Researcher: The target is V-type ATP synthase subunit F from an Acholeplasmataceae bacterium: MKAIYALGNSKTVFLFQSIGIEAFLVTNEKAFNEKLKELTNAKIIIVAETLAPFLSDSQKYEKETYPIILFLPMEGKESGLGLEQLKKDVEKAIGIALLR

The starting nanobody, numbered sequentially along its chain, is: QVQLVESGGGSVQAGGSLRLSCAASGRTISGFLMAWFRQAPGKERENVAVISSSGGGTYYAESVKGRFTISRDNAKNTVYLQMNSLKPEDTAVYYCAALDVGRARRIGTNRMDYWGQGTQVTVSS

The two are predicted to dock like this:
């Protein structure tokens, strides 16, 4: 079972698979929220920042057993240098999540 | 802490234009995704427009696409919503909101980190 997933609204999200993070393309609010419900056993879900308005305001997700959401920019990572930056962004985001 | 204050609301005839402003204070908006939401009476608050933290990505609700334009001016710490070709169904309280990009969140918390108080927009036929 995987602990970390990525959701994005463009093909750039699939770069996460090159660093071992399973990625999904979601392009509308319904698809986004349905995918989130499928990933209830995740620890961390990395989300393209532009999907933030699709996140549901629901009180039932307050418990610690639900995943932590990390919003990241996903533009500009198409090159080899982009991959190294992606790894650093993920490590930073995970470090921030653990401090909470 | 970030404080967001909307201005520029008011009454306008259908077909008219308004420009809303959202002045931020406390922190620079350069690391924030900024958004406009609206809430009509008896309806849920809905996202209208989004601008990415870099300014390079925008999103618009289908009901406003082609009529509304979101923009940001980081030097003035301000976000704008230009609303053209207004219709009576655009009548709502409009809210500015900000998300701190890279901040961890639990599912089920508020969608955005900071919200303004709202400004009323009324479009008469």
């Amino acid at each position: 079972m995987k602990a970390i997933y990525a959701l994005g609204n463009s093909k750039t999200v699939f770069l996460f698979q090159s660093i071992g993070i399973e990625a999904f393309l979601v392009t509308n609010e319904k698809a986004f929220n349905e995918k989130l419900k499928e990933l209830t056993n995740a620890k961390i879900i990395i989300v393209a920042e532009t999907l933030a308005p699709f996140l549901s305001d629901s009180q039932k997700y307050e418990k610690e057993t639900y995943p932590i959401i990390l919003f990241l920019p996903m533009e500009g990572k198409e090159s080899g240098l982009g991959l190294e930056q992606l790894k650093k962004d993920v490590e930073k985001a995970i470090g921030i999540a653990l401090l909470r | 802490q970030v404080q967001l204050v909307e201005s520029g609301g008011g009454s306008v005839q259908a077909g008219g234009s308004l420009r809303l402003s959202c002045a931020a204070s406390g922190r620079t908006i350069s690391g924030f995704l900024m958004a406009w939401f609206r809430q009509a009476p008896g309806k849920e608050r809905e996202n209208v427009a989004v601008i990415s933290s870099s300014g390079g990505g925008t999103y618009y609700a289908e009901s406003v696409k082609g009529r509304f334009t979101i923009s940001r001016d980081n030097a003035k710490n301000t976000v704008y919503l230009q609303m053209n070709s207004l219709k009576p169904e655009d009548t709502a309280v409009y809210y500015c909101a900000a998300l701190d990009v890279g901040r961890a969140r639990r599912i089920g918390t508020n969608r955005m980190d900071y919200w303004g108080q709202g400004t009323q927009v009324t479009v008469s036929s």

Where does it sit?

Modeller: CDR3 pairs its backbone with the target strand bearing Ile69 and Phe71, while CDR2 meets the target's helical residues Glu49, Pro53 and Phe54. All structures and binding outcomes here are computer predictions, not measurements.

Researcher: What should Arg111→Ile in CDR3 do to complex formation?

Modeller: It is predicted to leave it about unaffected. Arginine forms a salt bridge with target Asp57 and hydrogen bonds to the Pro53 and Leu55 backbone. Isoleucine keeps only the packing against Leu55, so those polar links appear dispensable. The starting design remains the parent.

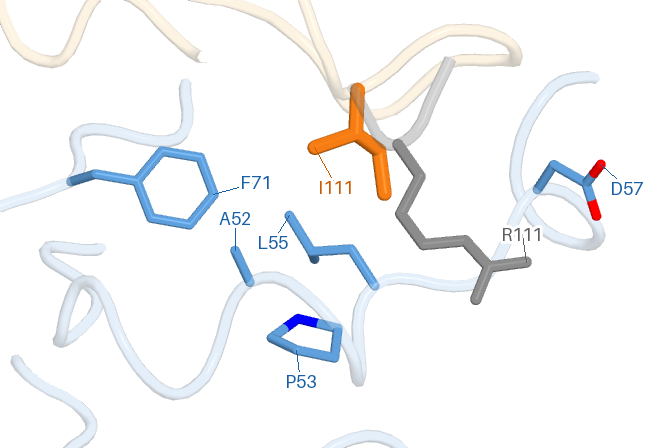
Arg111→Ile near target Pro53, Leu55 and Asp57, with the old side chain gray, the new one orange and target residues blue. Only one of the repeated predictions is pictured each time, with dashes for its possible hydrogen bonds; the text counts only contacts that most of the models share.

Researcher: Does the Leu33→Phe + Tyr59→Asn + Arg103→Met + Gly108→Tyr variant hold the target more tightly?

Modeller: Seemingly not; its predicted grip loosens greatly, and no reliable pose emerges. In the parent, Leu33 rests against target Glu49 and Tyr59 against Phe54, while the other two hardly reach the target. No single mutation can be blamed.

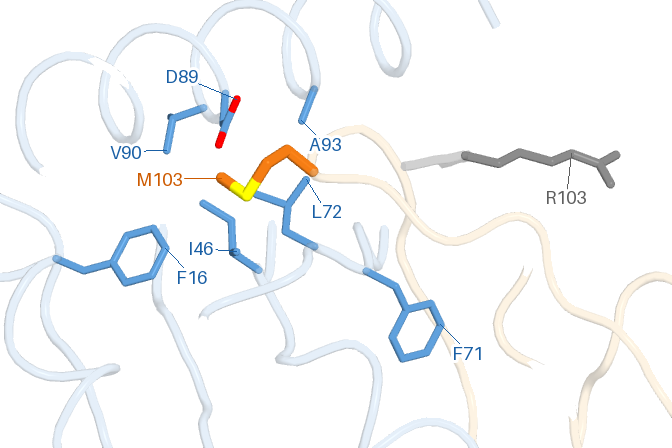
Arg103→Met, overlaid on the parent's pose, near target Phe71, Leu72 and Val90.

Researcher: Consider Ile107→Tyr. Does it raise, lower or preserve binding?

Modeller: It roughly preserves predicted binding, so the parent stays. Tyrosine trades contact with target Tyr61 for Leu36, keeping the packing on Pro67 and Ile69 and the backbone bond to Pro67. There seems to be room for a ring, but no reward.

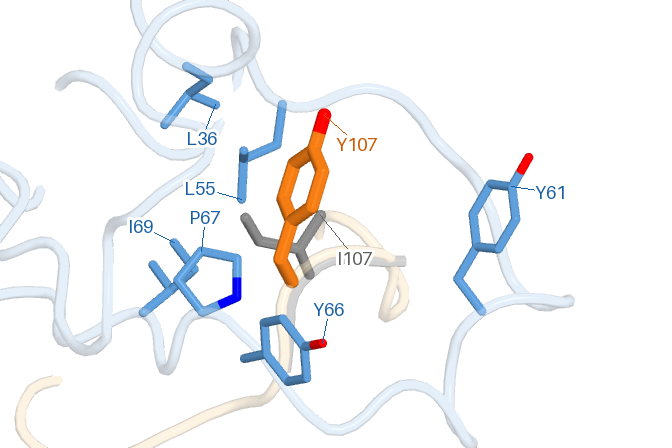
Ile107→Tyr among target Leu36, Tyr61, Pro67 and Ile69.

Researcher: What do you expect of Val101→Leu?

Modeller: Complex formation is predicted to be favoured, and this becomes the parent. Both side chains touch target Glu49 and Pro73, but leucine meets Phe71 in place of Leu72. Its extra reach probably covers that aromatic ring better. Binder Ser52 also gains contact with Glu49.

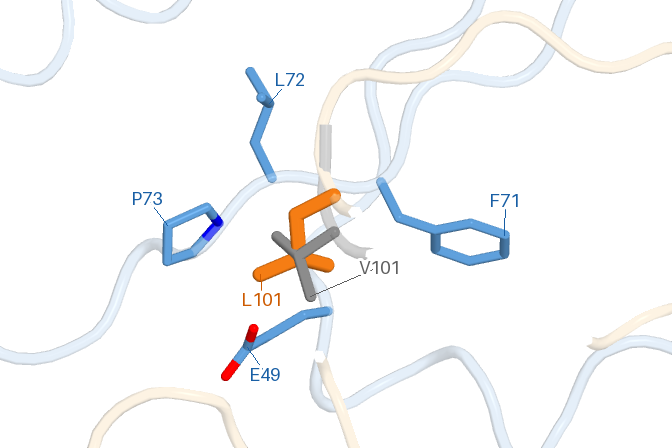
Val101→Leu beside target Glu49, Phe71, Leu72 and Pro73.

Researcher: Is the hold tighter with Ser53→Phe + Gly57→Ser + Tyr59→Trp + Arg105→Gly?

Modeller: It is predicted to be far looser, with no dependable pose. The mutations remove the Ser53 hydroxyl that bonds to target Glu49 and the Arg105 side chain lying across Ile69 and Phe71. Either loss could matter, as could the added bulk.

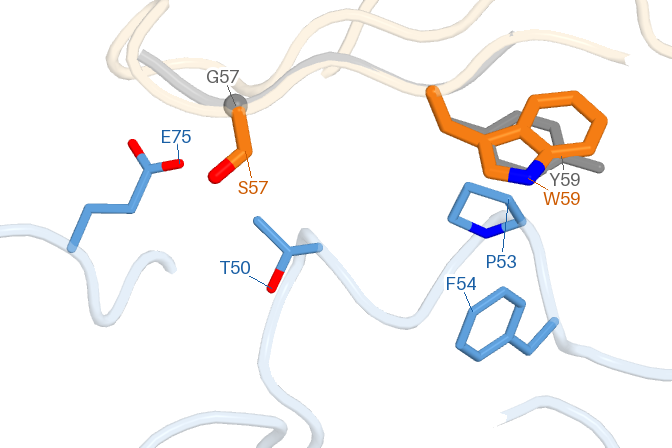
Tyr59→Trp and Gly57→Ser, overlaid on the parent's pose, near target Pro53, Phe54 and Glu75.

Researcher: Which way does Ala104→Leu move binding?

Modeller: It lowers predicted binding sharply. Leucine adds target Ile68 to alanine's contact with Ala97, but binder Gly102 loses its backbone bond to Phe71, Leu101 leaves Pro73, and Tyr59 leaves Pro53. In this parent, the larger side chain may be accommodated at its neighbours' expense.

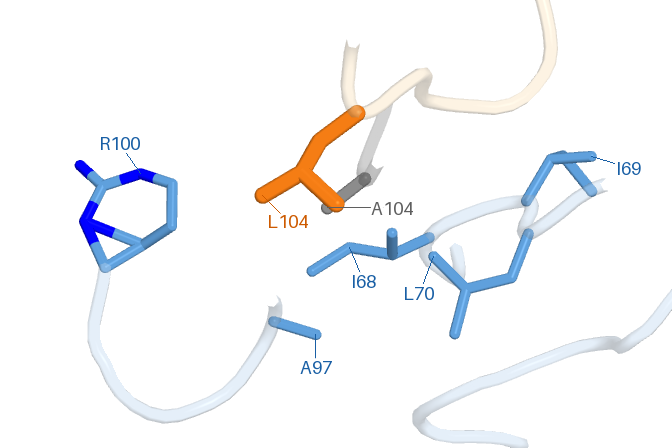
Ala104→Leu near target Ile68, Leu70 and Ala97.

Researcher: Predict the effect of Ser53→Gly + Gly56→Val + Leu101→Phe + Ile107→Leu.

Modeller: Complex formation is predicted to be strongly disfavoured, and the pose is uncertain. The hydroxyl facing target Glu49 disappears again, and a rigid ring replaces the leucine fitted between Glu49, Phe71 and Pro73. Their effects cannot be separated from the other two.

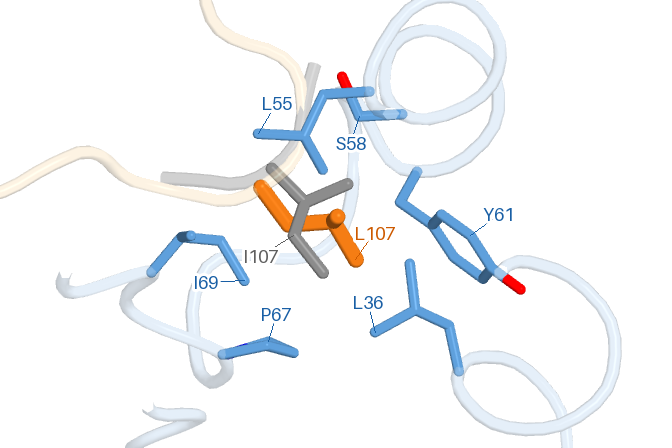
Ile107→Leu near target Tyr61, Pro67 and Ile69.

Researcher: Does Arg111→Asn tighten the grip?

Modeller: Seemingly not; the modelled grip loosens. In this parent arginine only grazes target Leu55, whereas asparagine bonds to the Leu55 backbone and, through its own backbone, to Asp57. These added bonds do not explain the decline.

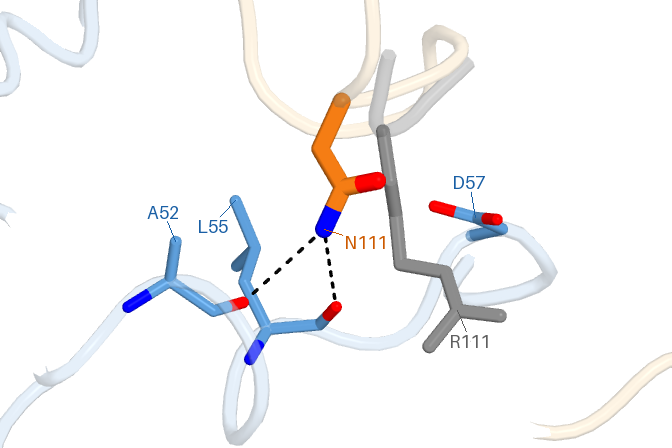
Arg111→Asn beside target Ala52, Leu55 and Asp57.

Researcher: Take Asp100→Glu in CDR3. Is binding raised, lowered or preserved?

Modeller: Raised, by prediction, making this the parent. Neither acid touches the target consistently, and binder Ala104 even loses contact with target Ala97. An effect on loop shape is conceivable, but the contacts offer no explanation.

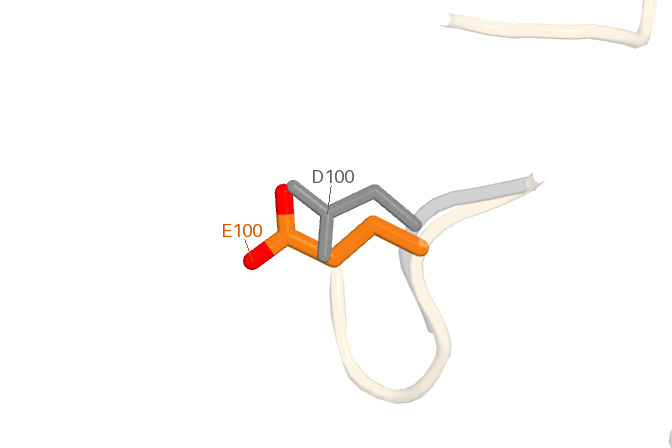
Asp100→Glu, with no target residue close enough to draw.

Researcher: How should Ser53→Thr affect the complex?

Modeller: Its formation is predicted to be disfavoured. Threonine keeps both the side-chain and backbone hydrogen bonds to target Glu49 and adds packing there. No lost bond accounts for this; perhaps the extra methyl sits awkwardly beside the carboxylate.

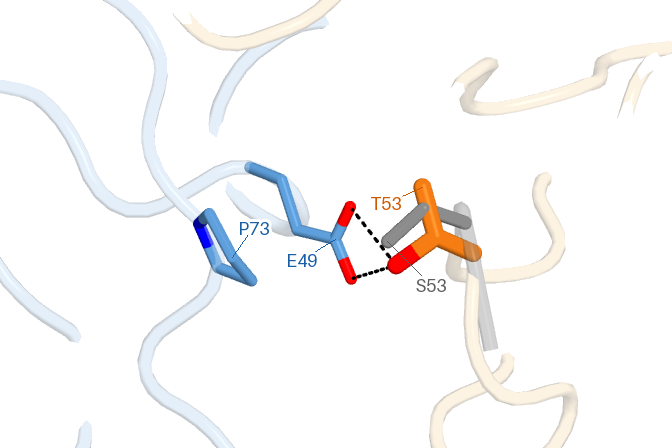
Ser53→Thr beside target Glu49 and Pro73.

Researcher: Does Ser53→Ala + Gly102→Ser + Arg106→Tyr + Gly108→Lys hold on better?

Modeller: No, the expected hold is much weaker, and the pose shifts. Ala53 keeps only its backbone bond to target Glu49, Ser102 loses glycine's bond to Phe71, and binder Leu99 comes off that ring. Tyr106 finds no steady partner. New contacts, including a backbone bond from Lys108 to target Ser58, apparently cannot compensate.

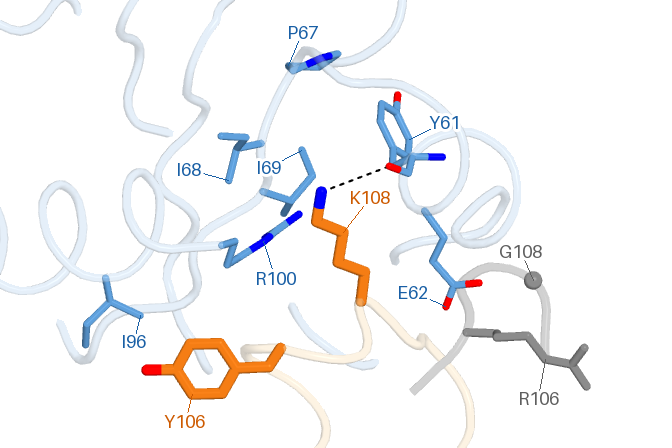
Arg106→Tyr and Gly108→Lys, with the parent overlaid on the new pose, near target Tyr61, Pro67 and Ile68.

Researcher: Consider Ile107→Leu alone. What happens to binding?

Modeller: It is predicted to be about preserved, and the parent stays. Leucine keeps target Ile69 and exchanges Leu55 for Tyr61 and Pro67, apparently an even trade. It was therefore probably not the main problem in its earlier combination.

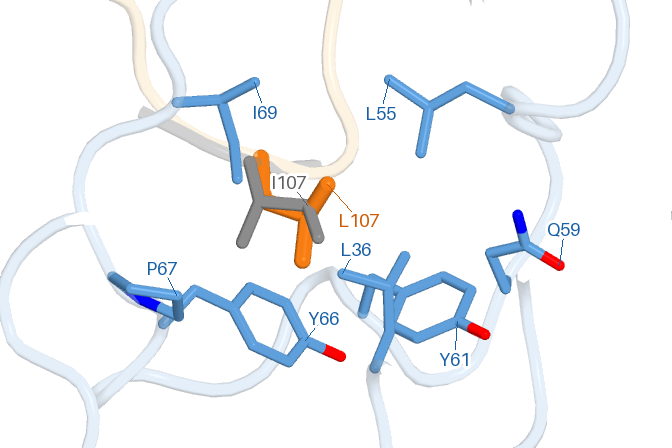
Ile107→Leu among target Leu55, Tyr61, Pro67 and Ile69.

Researcher: What is the forecast for Val50→Leu + Ser53→His + Leu99→Met + Gly108→Tyr?

Modeller: Complex formation is predicted to be heavily disfavoured, without a trustworthy pose. Three contacts change together: Val50 on target Pro53, Ser53 on Glu49 and Leu99 on Phe71. Crowding is plausible, but cannot be assigned to one position.

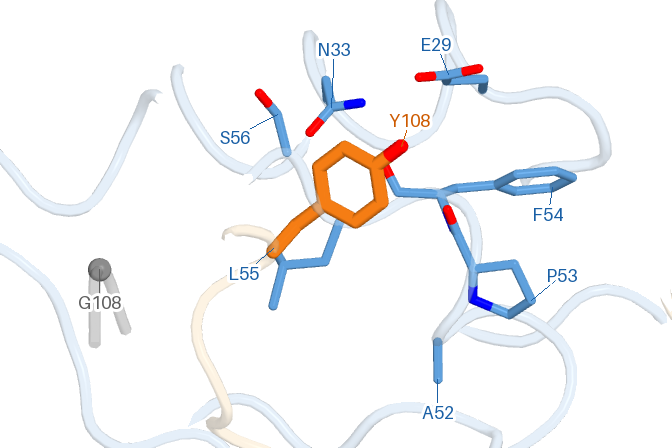
Gly108→Tyr, overlaid on the parent's pose, near target Pro53, Phe54 and Leu55.

Researcher: Does Thr28→Ser + Ser52→Thr + Gly57→Ser + Ala104→Leu grip more tightly?

Modeller: Seemingly yes, in the prediction, and all four pass into the new parent. Thr52 keeps serine's contact with target Glu49, adds Thr50 and hydrogen bonds to Glu75. Ser57 bonds to Glu75 through both hydroxyl and backbone; such donors suit a carboxylate. Leu104 nestles against target Ile68, Leu70, Ala93 and Ile94, which alanine at most brushed. Ser28 makes no steady contact.

No mutation earns individual credit. Ala104→Leu fared badly alone in an earlier parent, so its effect may depend on the accompanying mutations or on Glu100.

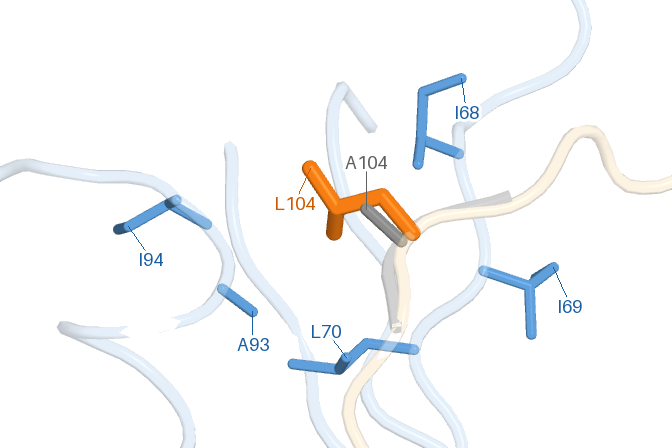
Ala104→Leu among target Ile68, Leu70, Ala93 and Ile94.

Researcher: Does Ile107→Glu raise, lower or preserve binding?

Modeller: It about preserves computed binding, leaving the parent unchanged. Packing on target Tyr61 and Ile69 gives way to a hydrogen bond with Tyr61. Tolerance of a charge suggests that this position is partly exposed.

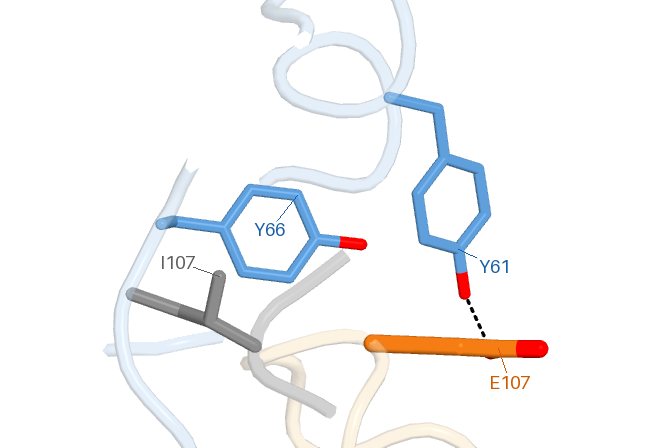
Ile107→Glu, with the parent overlaid on the new pose, near target Tyr61 and Tyr66.

Researcher: Predict the outcome of Ser54→Lys + Arg105→Leu + Arg106→Trp + Asn110→Gln.

Modeller: Complex formation is predicted to be disfavoured. Lys54 loses serine's hydrogen bond to target Glu75 and forms no salt bridge instead. Leu105 keeps the backbone bond to Ile69 and contact with Phe71, but stops packing on Ile69. Trp106 gains target Thr65 and Tyr66, and Gln110 skims Lys60. The losses may outweigh these peripheral gains.

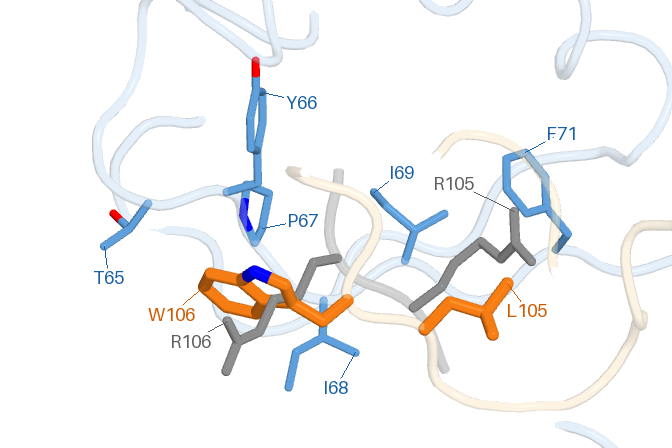
Arg105→Leu and Arg106→Trp near target Thr65, Tyr66, Ile69 and Phe71.

Researcher: In this parent, does Ile107→Leu tighten the hold?

Modeller: Seemingly not; the predicted grip stays similar, and isoleucine is kept. Leucine retains target Ile69 and swaps Tyr61 for Leu55, again suggesting that side-chain shape matters little here.

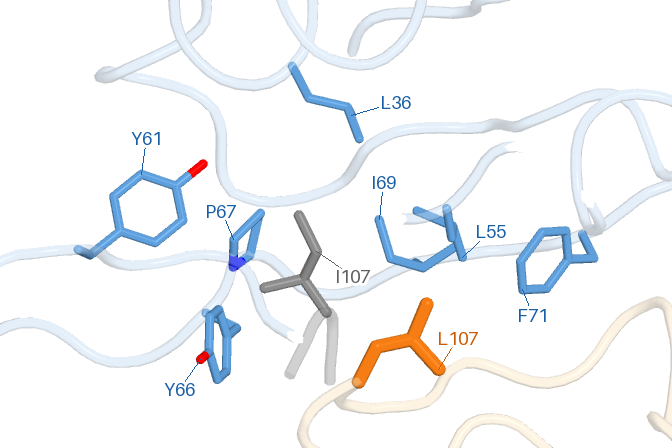
Ile107→Leu among target Leu55, Tyr61 and Ile69.

Researcher: Consider Thr52→Tyr + Gly102→Met + Leu104→Trp + Arg111→Gln. Which way does binding go?

Modeller: Down, by prediction. Tyr52 bonds to the target's Thr50 backbone but gives up Glu75, and binder Ser57 loses its backbone bond to Glu75. Trp104 touches target Ile68 and Ala97 but leaves Leu70, Ala93 and Ile94. Met102 keeps the Phe71 backbone bond and adds packing on Leu72, Pro73 and Asp89, while Gln111 engages Leu55. The losses around positions 52 and 104 are plausible causes, though neither is isolated.

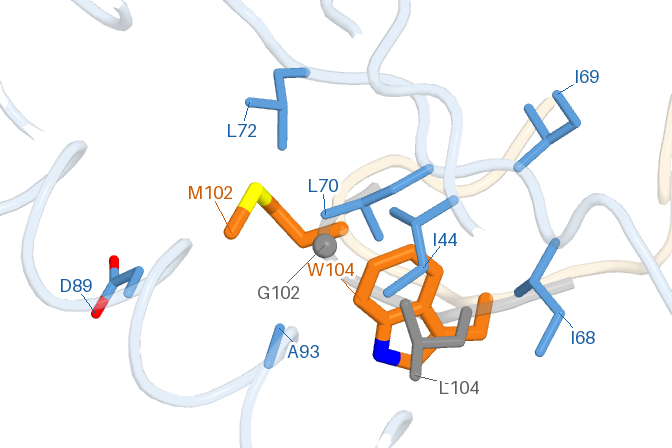
Leu104→Trp and Gly102→Met near target Ile68, Leu70, Leu72 and Ala93.

Researcher: What should Leu33→His + Ser53→Lys + Gly102→Phe + Arg111→Gln do?

Modeller: Complex formation is predicted to be strongly disfavoured, with no credible pose. Leu33 and Ser53 both meet target Glu49 in the parent, and Gly102 bonds to the Phe71 backbone. Disturbing them together may be too much, even with a lysine offered to the acid.

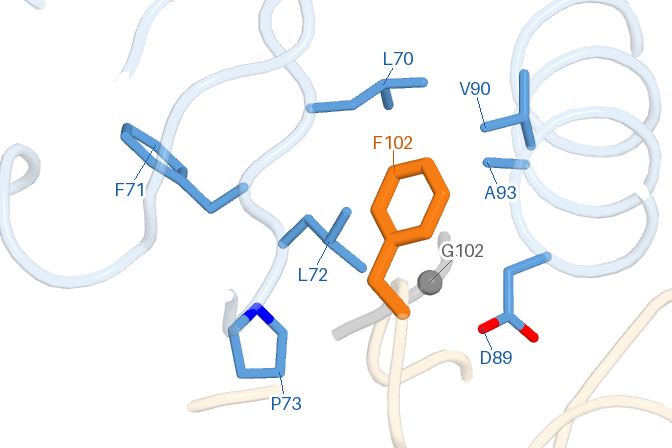
Gly102→Phe near target Phe71, Leu72, Pro73 and Val90.

Researcher: Which design is best overall?

Modeller: The one carrying Thr28→Ser + Ser52→Thr + Gly57→Ser + Asp100→Glu + Val101→Leu + Ala104→Leu. Its predicted binding is far better than the start's, with moderate confidence in the interface. Its sequence is: QVQLVESGGGSVQAGGSLRLSCAASGRSISGFLMAWFRQAPGKERENVAVITSSGGSTYYAESVKGRFTISRDNAKNTVYLQMNSLKPEDTAVYYCAALELGRLRRIGTNRMDYWGQGTQVTVSS

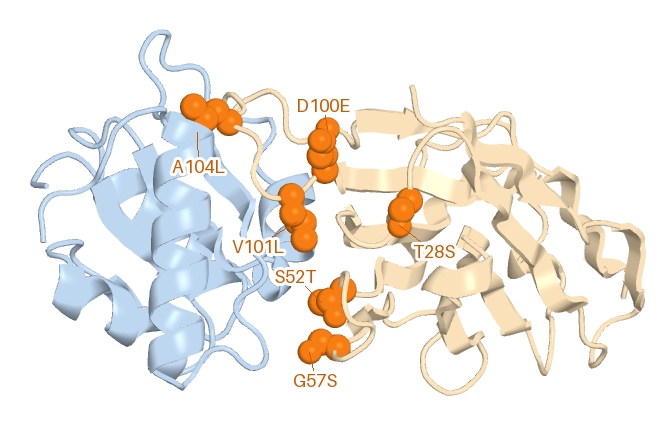
The final complex, with the target pale blue, the binder pale orange and side chains differing from the start as orange spheres.

Researcher: What does this target want from a binder?

Modeller: The predictions favour a CDR3 whose backbone pairs with the target strand, Gly102 to Phe71 and Arg105 to Ile69, supported by aliphatic packing. Leu99, Leu101 and the long Arg105 side chain cover target Phe71. Leu104 fits the hydrophobic patch around target Leu70 and Ile94, though only in a suitable background. Binder Val50 and Tyr59 cover target Pro53, and Glu100 is preferred over aspartate for unclear reasons.

They also favour small hydroxyl side chains in CDR2: Ser53 for target Glu49, and Thr52, Ser54 and Ser57 around Glu75. Binder position 107 is permissive, and position 111 needs no salt bridge, although asparagine does worse there.

They argue against replacing Ser53, since every such variant fares worse, even with threonine alone. Bulky residues at positions 52 to 54, or tryptophan at 104, also look unpromising, though that evidence comes only from combined mutations.